# A nanobody against a bacterial zinc ribbon protein

The surface this nanobody covers belongs to a putative zinc ribbon domain-containing protein from bacteria. It combines a loop, a nearby lysine and helices rich in methionine and phenylalanine. The structures are models, and every effect on binding is computed rather than measured.

Target: MDKSYKNCQSCGMPMKKDPNKGGTNSDGTKSLLYCSYCYCNGKFTQPDFTVNEMKNFCKGKMKEMGFPGFLAGIFTSGIPKLERWKKQ

Starting nanobody: QVQLQESGGGSVQAGGSLRLSCVASGSDFSSKYYDWYRQAPGKQRELVAGITNTLIIAYGDFVKGRFTISRDNAKNTVYLQMDSLKPEDTAVYYCAAIEAEGNWPVDRYWGHGTQVTVSS

Co-folded model of the target and the binder:
Amino acid sequence: MDKSYKNCQSCGMPMKKDPNKGGTNSDGTKSLLYCSYCYCNGKFTQPDFTVNEMKNFCKGKMKEMGFPGFLAGIFTSGIPKLERWKKQ
Amino acid sequence: QVQLQESGGGSVQAGGSLRLSCVASGSDFSSKYYDWYRQAPGKQRELVAGITNTLIIAYGDFVKGRFTISRDNAKNTVYLQMDSLKPEDTAVYYCAAIEAEGNWPVDRYWGHGTQVTVSS
């Protein structure tokens, strides 16, 4: 699986904005799918989040940045299509 | 950097119409999201309408079908058609450009605003 993504496949944030350049796999290598805020040592940092909990968390962050709720909804509507959430 | 210039404001009687324009320069217009906000004296700035780079549109609840946002990528311009205007629509209207990357907004840029005044 050599596919890499421009955005985190858990939360949708751009990978190039991740100061750690990706999360870590269990073998210590960098993840090609997930940012460091979401993924460490082969595990998600919020392992019990549902896709809706991730959407709400991200909406909250966007509202803190000053974006209105229904625009935050538009940005987060793509989260269920990300690789982490497709198995739900 | 994005530079935004609003125009089309002015005074109108209740029931009238105005068309606001927002000309963007300084970066790739077609990849960005654009919003219209308004702010009346002593009130918080509130969203009027937003439009994505894939033409998904949202409106504030108070709009009730009276306003229409659109964009013309060839002219680097975002429009707000305002019909059935009411005195409570009186405000300074601001264009905002939003850079998004992945599923996240990363930057927002504001225009200088254009005054809309609706007389009863």

Residues are numbered sequentially along each chain, not by an antibody scheme. All mutations are in the binder, and each candidate is built on the running best.

## 1. Asp35Glu and Gly102Val

Q: Asp35 in CDR1 grazes target Leu71, and Gly102 in CDR3 grazes target Asn7 and Gly12. Is Asp35Glu with Gly102Val a predicted gain or loss for binding?

A: Seemingly a loss, with no reliable pose. Both residues grow and could crowd the interface, but their effects cannot be separated.

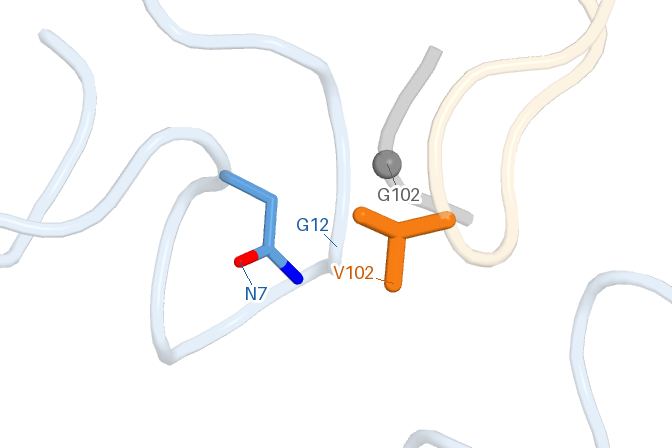
Gly102Val near target Asn7 and Gly12, with the old side chain gray, the new one orange and target residues blue. The close-ups each come from a single predicted structure, whose polar contacts are dashed; the text goes by what most predictions agree on, which may be fewer bonds.

## 2. Asn103Asp and Trp104Tyr

Q: In CDR3, Asn103 hydrogen-bonds to target Asn7 and Gly12. Trp104 bonds to the backbone of target Cys11 and nestles among Gly12, Met13, Pro14, Cys58, Lys61, Met62 and Met65. Does the Asn103Asp, Trp104Tyr variant hold on more tightly?

A: Seemingly not; its predicted grip loosens, and its placement is uncertain. Tyrosine may underfill the pocket, or the added charge may be unwelcome.

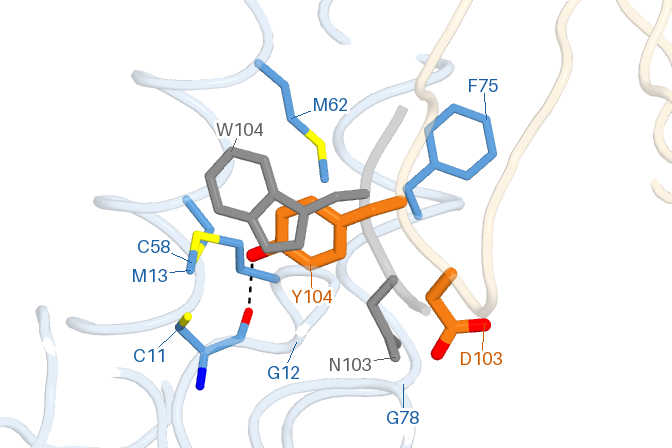
Asn103Asp and Trp104Tyr with target Cys11, Gly12, Met13 and Met62.

## 3. Ile98Leu

Q: Ile98 in CDR3 rests against target Phe67 and Leu71. Is the binder improved by Ile98Leu?

A: It appears not; predicted binding worsens. Leucine keeps both contacts and adds target Phe75, while binder Asn103 loses its bond to target Asn7. The different branching may nudge the loop.

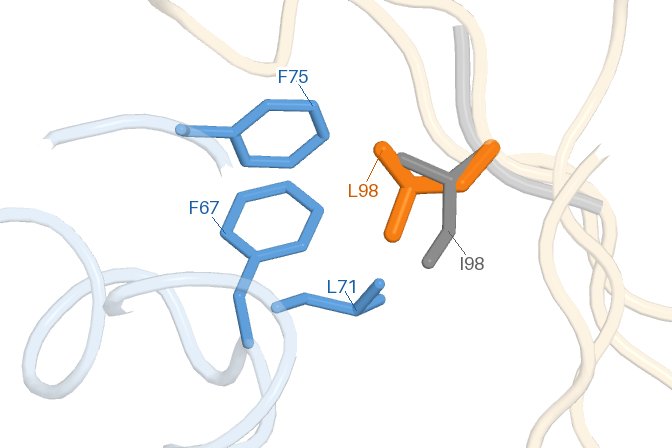
Ile98Leu with target Phe67, Leu71 and Phe75.

## 4. Tyr59Trp

Q: Tyr59 in CDR2 has no lasting target contact. True or false: the Tyr59Trp variant is predicted to bind less tightly than the running best.

A: False; modelled binding is roughly equal, and the mutation is not kept. Tryptophan also stays clear of the target, probably explaining the tie, though binder Leu47 leaves target Pro68.

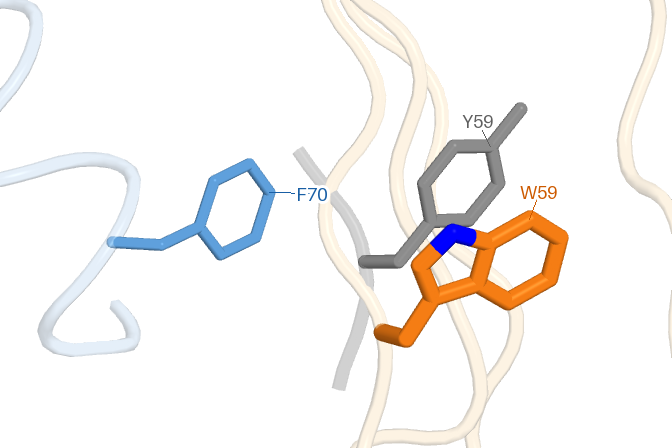
Tyr59Trp with target Phe70.

## 5. Ala100Val and Val106Pro

Q: In CDR3, Ala100 meets target Phe75 and Val106 brushes target Pro14. Do Ala100Val and Val106Pro strengthen the binder's hold?

A: No, predicted binding gets weaker, and no dependable pose emerges. Either valine's bulk or proline's backbone constraint could distort the loop.

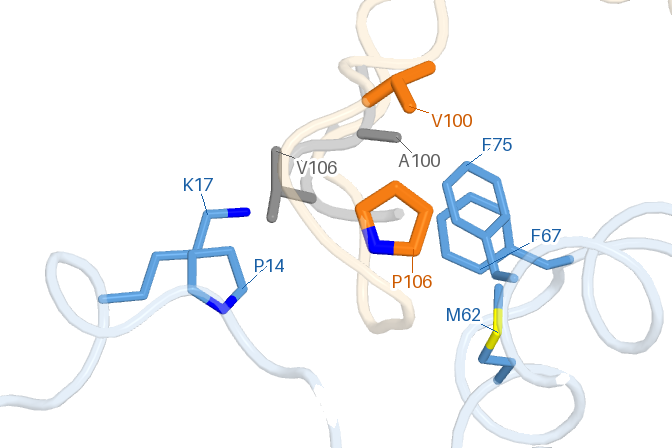
Ala100Val and Val106Pro with target Pro14 and Phe75.

## 6. Gly102Asp

Q: Gly102 lies at the edge of target Asn7 and Gly12. Where does Gly102Asp land relative to the running best?

A: Below it in predicted binding, without a trustworthy pose. Glycine allows backbone angles that other residues resist, and this turn may need them.

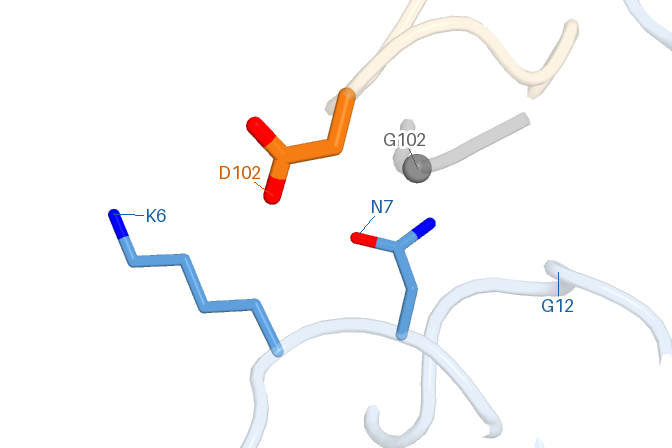
Gly102Asp with target Lys6, Asn7 and Gly12.

## 7. Gly102Asn

Q: Gly102Asn puts an uncharged amide at that same lightly touching position. Is it a predicted gain or loss?

A: Seemingly a loss. Asparagine touches target Asn7 and forms a backbone hydrogen bond with it, but binder Asn103 loses both its hydrogen bonds and Glu101 leaves target Pro14. Even a neutral side chain appears to disturb the turn.

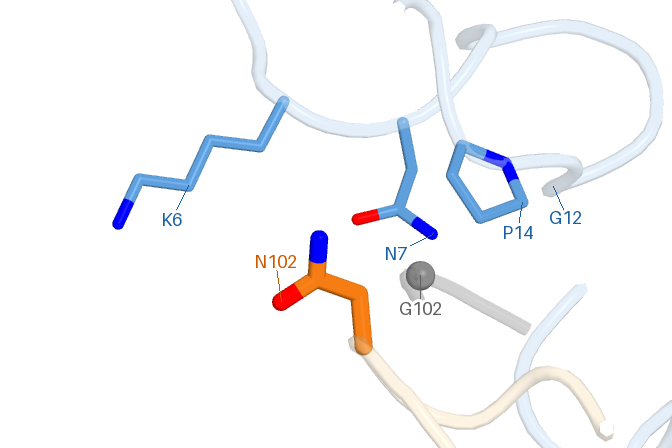
Gly102Asn with target Asn7, Gly12 and Pro14.

## 8. Tyr33Asp and Arg108Lys

Q: Tyr33 in CDR1 leans on target Phe75. Arg108 in CDR3 lies against target Gly66 and Phe67, bonding to the Gly66 backbone. Do Tyr33Asp and Arg108Lys give a tighter hold?

A: Seemingly not; the predicted grip stays similar, and neither is kept. Aspartate touches target Leu71 instead, and binder Leu47 leaves target Pro68. Lysine preserves the hydrogen bond and the Phe67 contact, which may be enough.

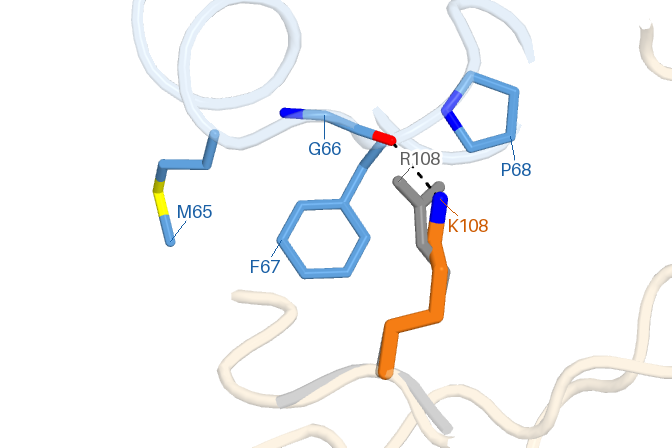
Arg108Lys with target Gly66 and Phe67.

## 9. Gly50Asp and Leu55Gly

Q: Neither Gly50 nor Leu55, both in CDR2, touches the target consistently. Is the binder improved by Gly50Asp with Leu55Gly?

A: It appears so; predicted binding improves, and this becomes the running best. Asp50 reaches target Pro68, Phe70 and Leu71, while Gly55 stays out of contact. Binder Thr52 and Ile56 gain target Phe70 as Leu47 loses it. Aspartate may fill a gap, or glycine may let the loop settle; credit belongs to the pair.

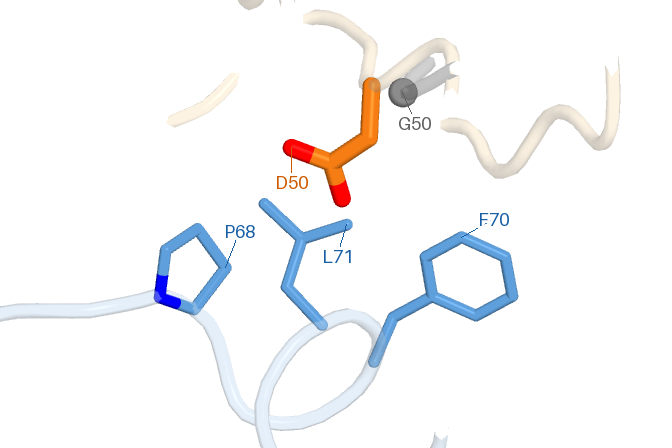
Gly50Asp with target Pro68, Phe70 and Leu71.

## 10. Ala58Pro

Q: Ala58 in CDR2 sits against target Phe70. True or false: Ala58Pro is predicted to bind less tightly than the running best.

A: True, it binds less tightly in the model. Proline keeps that contact, but binder Asp50 loses target Pro68 and Leu71, and Ile56 loses Phe70. Proline's ring may displace its neighbors.

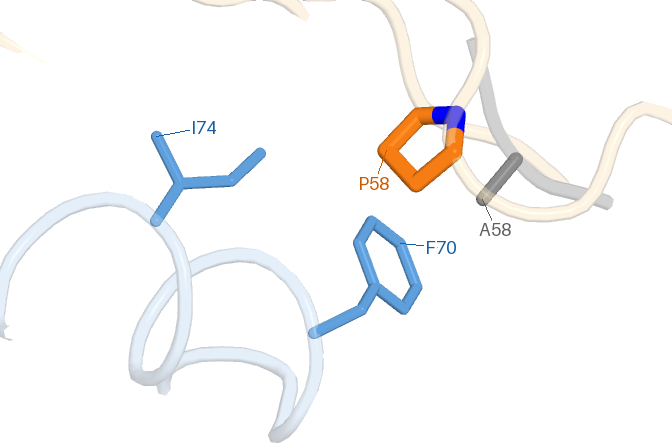
Ala58Pro with target Phe70 and Ile74.

## 11. Gly102Arg

Q: Gly102 only skims target Asn7 and Gly12. Does Gly102Arg strengthen the hold?

A: No, predicted binding gets weaker. Arginine meets target Asn7 and Lys6, bringing two positive charges close. Binder Trp104 loses its bond to target Cys11, and Glu101 leaves target Pro14. Repulsion may contribute, but acidic and neutral replacements also fare worse, suggesting a need for glycine itself.

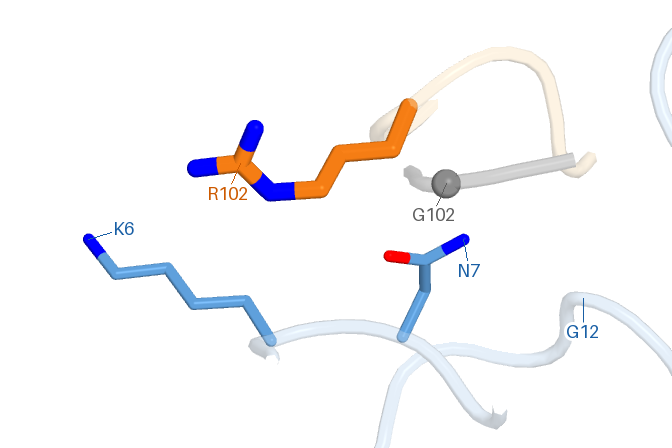
Gly102Arg with target Lys6, Asn7 and Gly12.

## 12. Glu101Phe

Q: Glu101 in CDR3 touches target Pro14 and forms a salt bridge with Lys16. Where does Glu101Phe land relative to the running best?

A: Far below it in predicted binding. The ring contacts both residues but cannot pair with the lysine's charge, a likely cost. CDR2 also loses contacts with target Pro68 and Phe70.

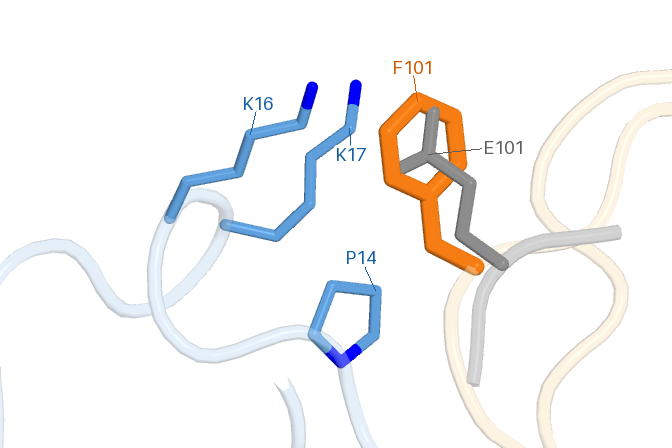
Glu101Phe with target Pro14, Lys16 and Lys17.

## 13. Pro105Arg

Q: Pro105 in CDR3 tucks against target Met62, Phe67 and Phe75. Is Pro105Arg a predicted gain or loss?

A: Seemingly a large loss, with no convincing pose. A long, charged side chain probably suits this greasy hollow poorly, and the loop gives up proline's rigidity.

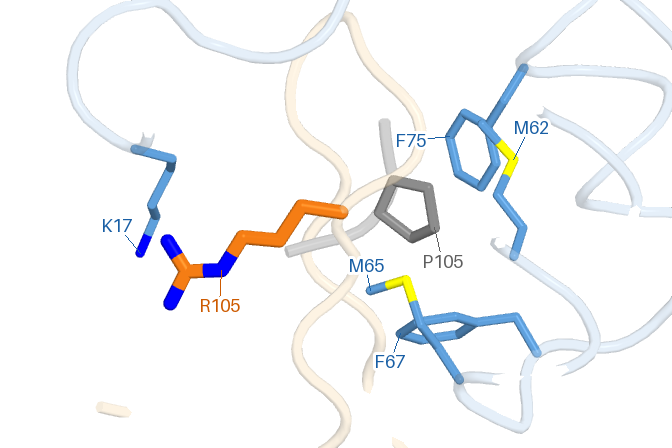
Pro105Arg, laid onto the earlier design's pose, with target Met62, Phe67 and Phe75.

## 14. Asn103Leu

Q: Asn103 hydrogen-bonds to target Asn7 and pairs backbone to backbone with Gly12. Does Asn103Leu hold on more tightly?

A: Seemingly yes, by a large predicted margin, making it the running best. Leucine keeps the backbone bond and reaches target Gly78, Ile79 and Leu82. Burying that nonpolar patch probably outweighs losing the Asn7 bond and binder Trp104's contact with target Pro14.

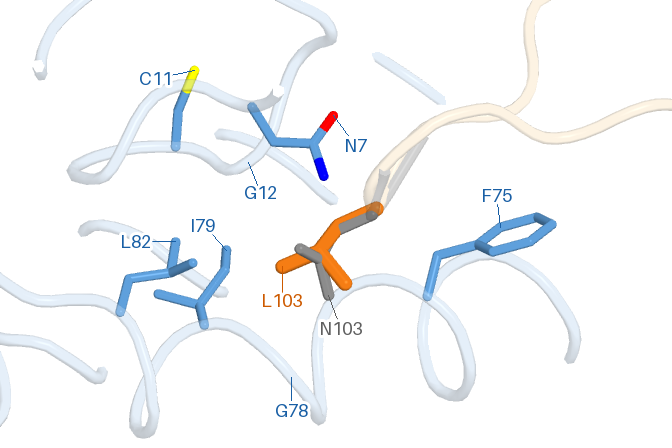
Asn103Leu with target Gly12, Gly78, Ile79 and Leu82.

## 15. Asp35Leu

Q: Asp35 now grazes target Pro68 and Leu71. Is the binder improved by Asp35Leu?

A: It appears not; predicted binding is about level, so Asp35 stays. Leucine settles against both residues, but binder Asp50 loses target Pro68, perhaps just trading one contact for another.

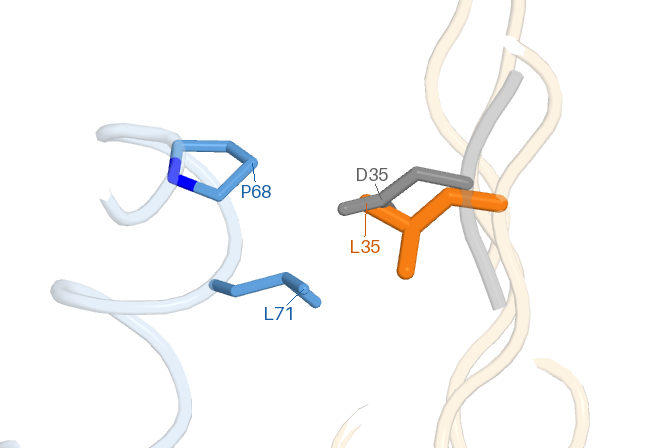
Asp35Leu with target Pro68 and Leu71.

## 16. Glu101Trp

Q: Glu101 still touches target Pro14 and pairs with Lys16. True or false: Glu101Trp is predicted to bind less tightly than the running best.

A: True, its computed hold is weaker. Tryptophan spreads over target Pro14, Lys16 and Lys17, but the wider contact apparently cannot replace the salt bridge.

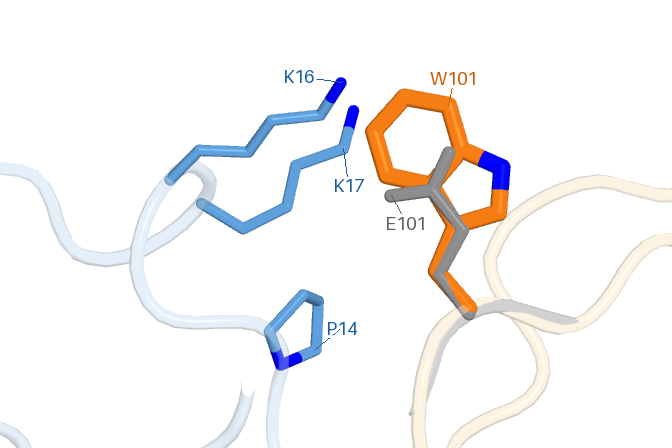
Glu101Trp with target Pro14, Lys16 and Lys17.

## 17. Asp50Gly and Ala58Met

Q: Asp50 contacts target Pro68, Phe70 and Leu71, and Ala58 contacts Phe70. Do Asp50Gly and Ala58Met strengthen the hold?

A: No, predicted binding gets weaker. Glycine gives up those contacts, while methionine still meets only target Phe70. This fits a useful role for Asp50, although methionine's bulk could also be responsible.

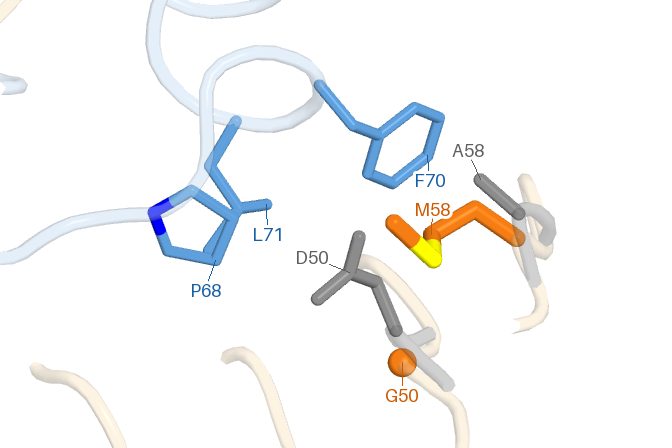
Asp50Gly and Ala58Met with target Pro68, Phe70 and Leu71.

## 18. Pro105Glu

Q: Pro105 remains among target Met62, Phe67 and Phe75. Where does Pro105Glu land relative to the running best?

A: Far below it in predicted binding, with no secure placement. Both charges fare badly here, suggesting the site needs proline's nonpolar ring, its stiffness or both.

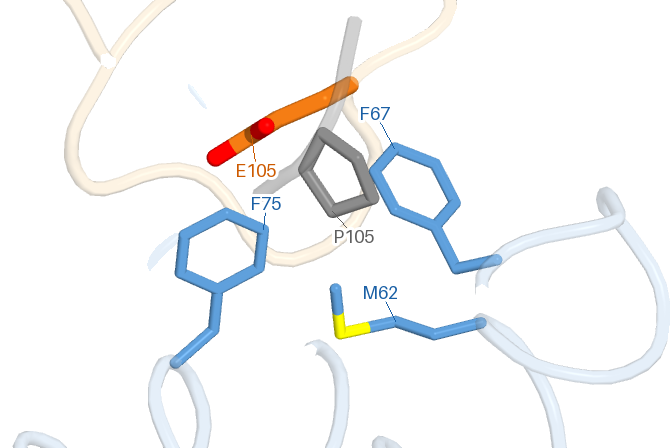
Pro105Glu with target Met62, Phe67 and Phe75.

## 19. Glu101Asp and Leu103Ser

Q: Glu101 meets target Pro14 and Lys16, while Leu103 contacts target Gly12, Gly78, Ile79 and Leu82. Is Glu101Asp with Leu103Ser a predicted gain or loss?

A: Seemingly a large loss. The shorter aspartate keeps target Pro14 and bonds to Asn7, but loses the salt bridge. Serine keeps its backbone bond to target Gly12 but misses the nonpolar patch. Both changes plausibly contribute.

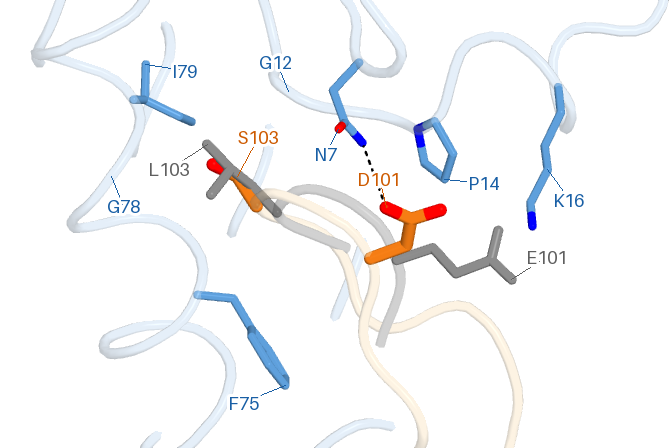
Glu101Asp and Leu103Ser with target Asn7, Gly12, Lys16 and Ile79.

## What this target wants

The best design overall is candidate 14, carrying Gly50Asp, Leu55Gly and Asn103Leu. Its modelled interface is confident, and it is predicted to bind far better than the starting nanobody.

Final nanobody: QVQLQESGGGSVQAGGSLRLSCVASGSDFSSKYYDWYRQAPGKQRELVADITNTGIIAYGDFVKGRFTISRDNAKNTVYLQMDSLKPEDTAVYYCAAIEAEGLWPVDRYWGHGTQVTVSS

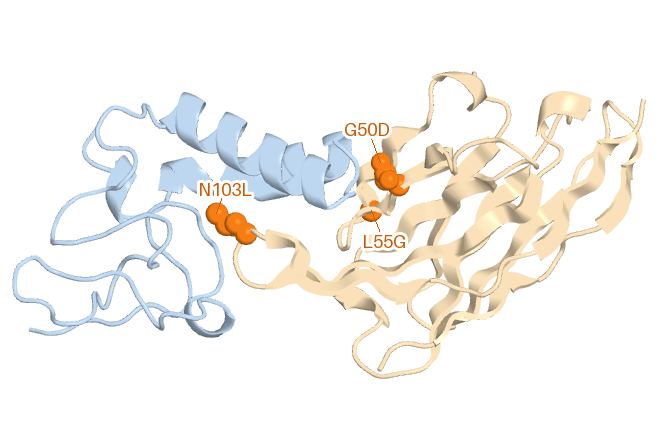
The final complex, with the target pale blue, the binder pale orange and side chains that differ from the start as orange spheres.

The predictions favor an interface carried by CDR3. Binder Glu101 supplies an acid long enough to reach target Lys16, and Gly102 probably shapes the turn. Leu103 offers a nonpolar side chain to target Gly78, Ile79 and Leu82 while its backbone bonds to Gly12. Pro105 fits compactly against target Met62, Phe67 and Phe75. Trp104 fills the methionine-lined pocket, though it is never changed alone.

Around target Phe67 to Leu71, the models favor Ile98, a small Ala58, and Asp50 accompanied by Gly55. Binder positions 35 and 59, and the pair 33 and 108, tolerate some change without predicted benefit.

The predictions argue against aromatic rings at binder position 101, side chains at 102, charge at 105 and proline at 58. Added contacts seem to help little when they cost a salt bridge or unsettle neighboring residues.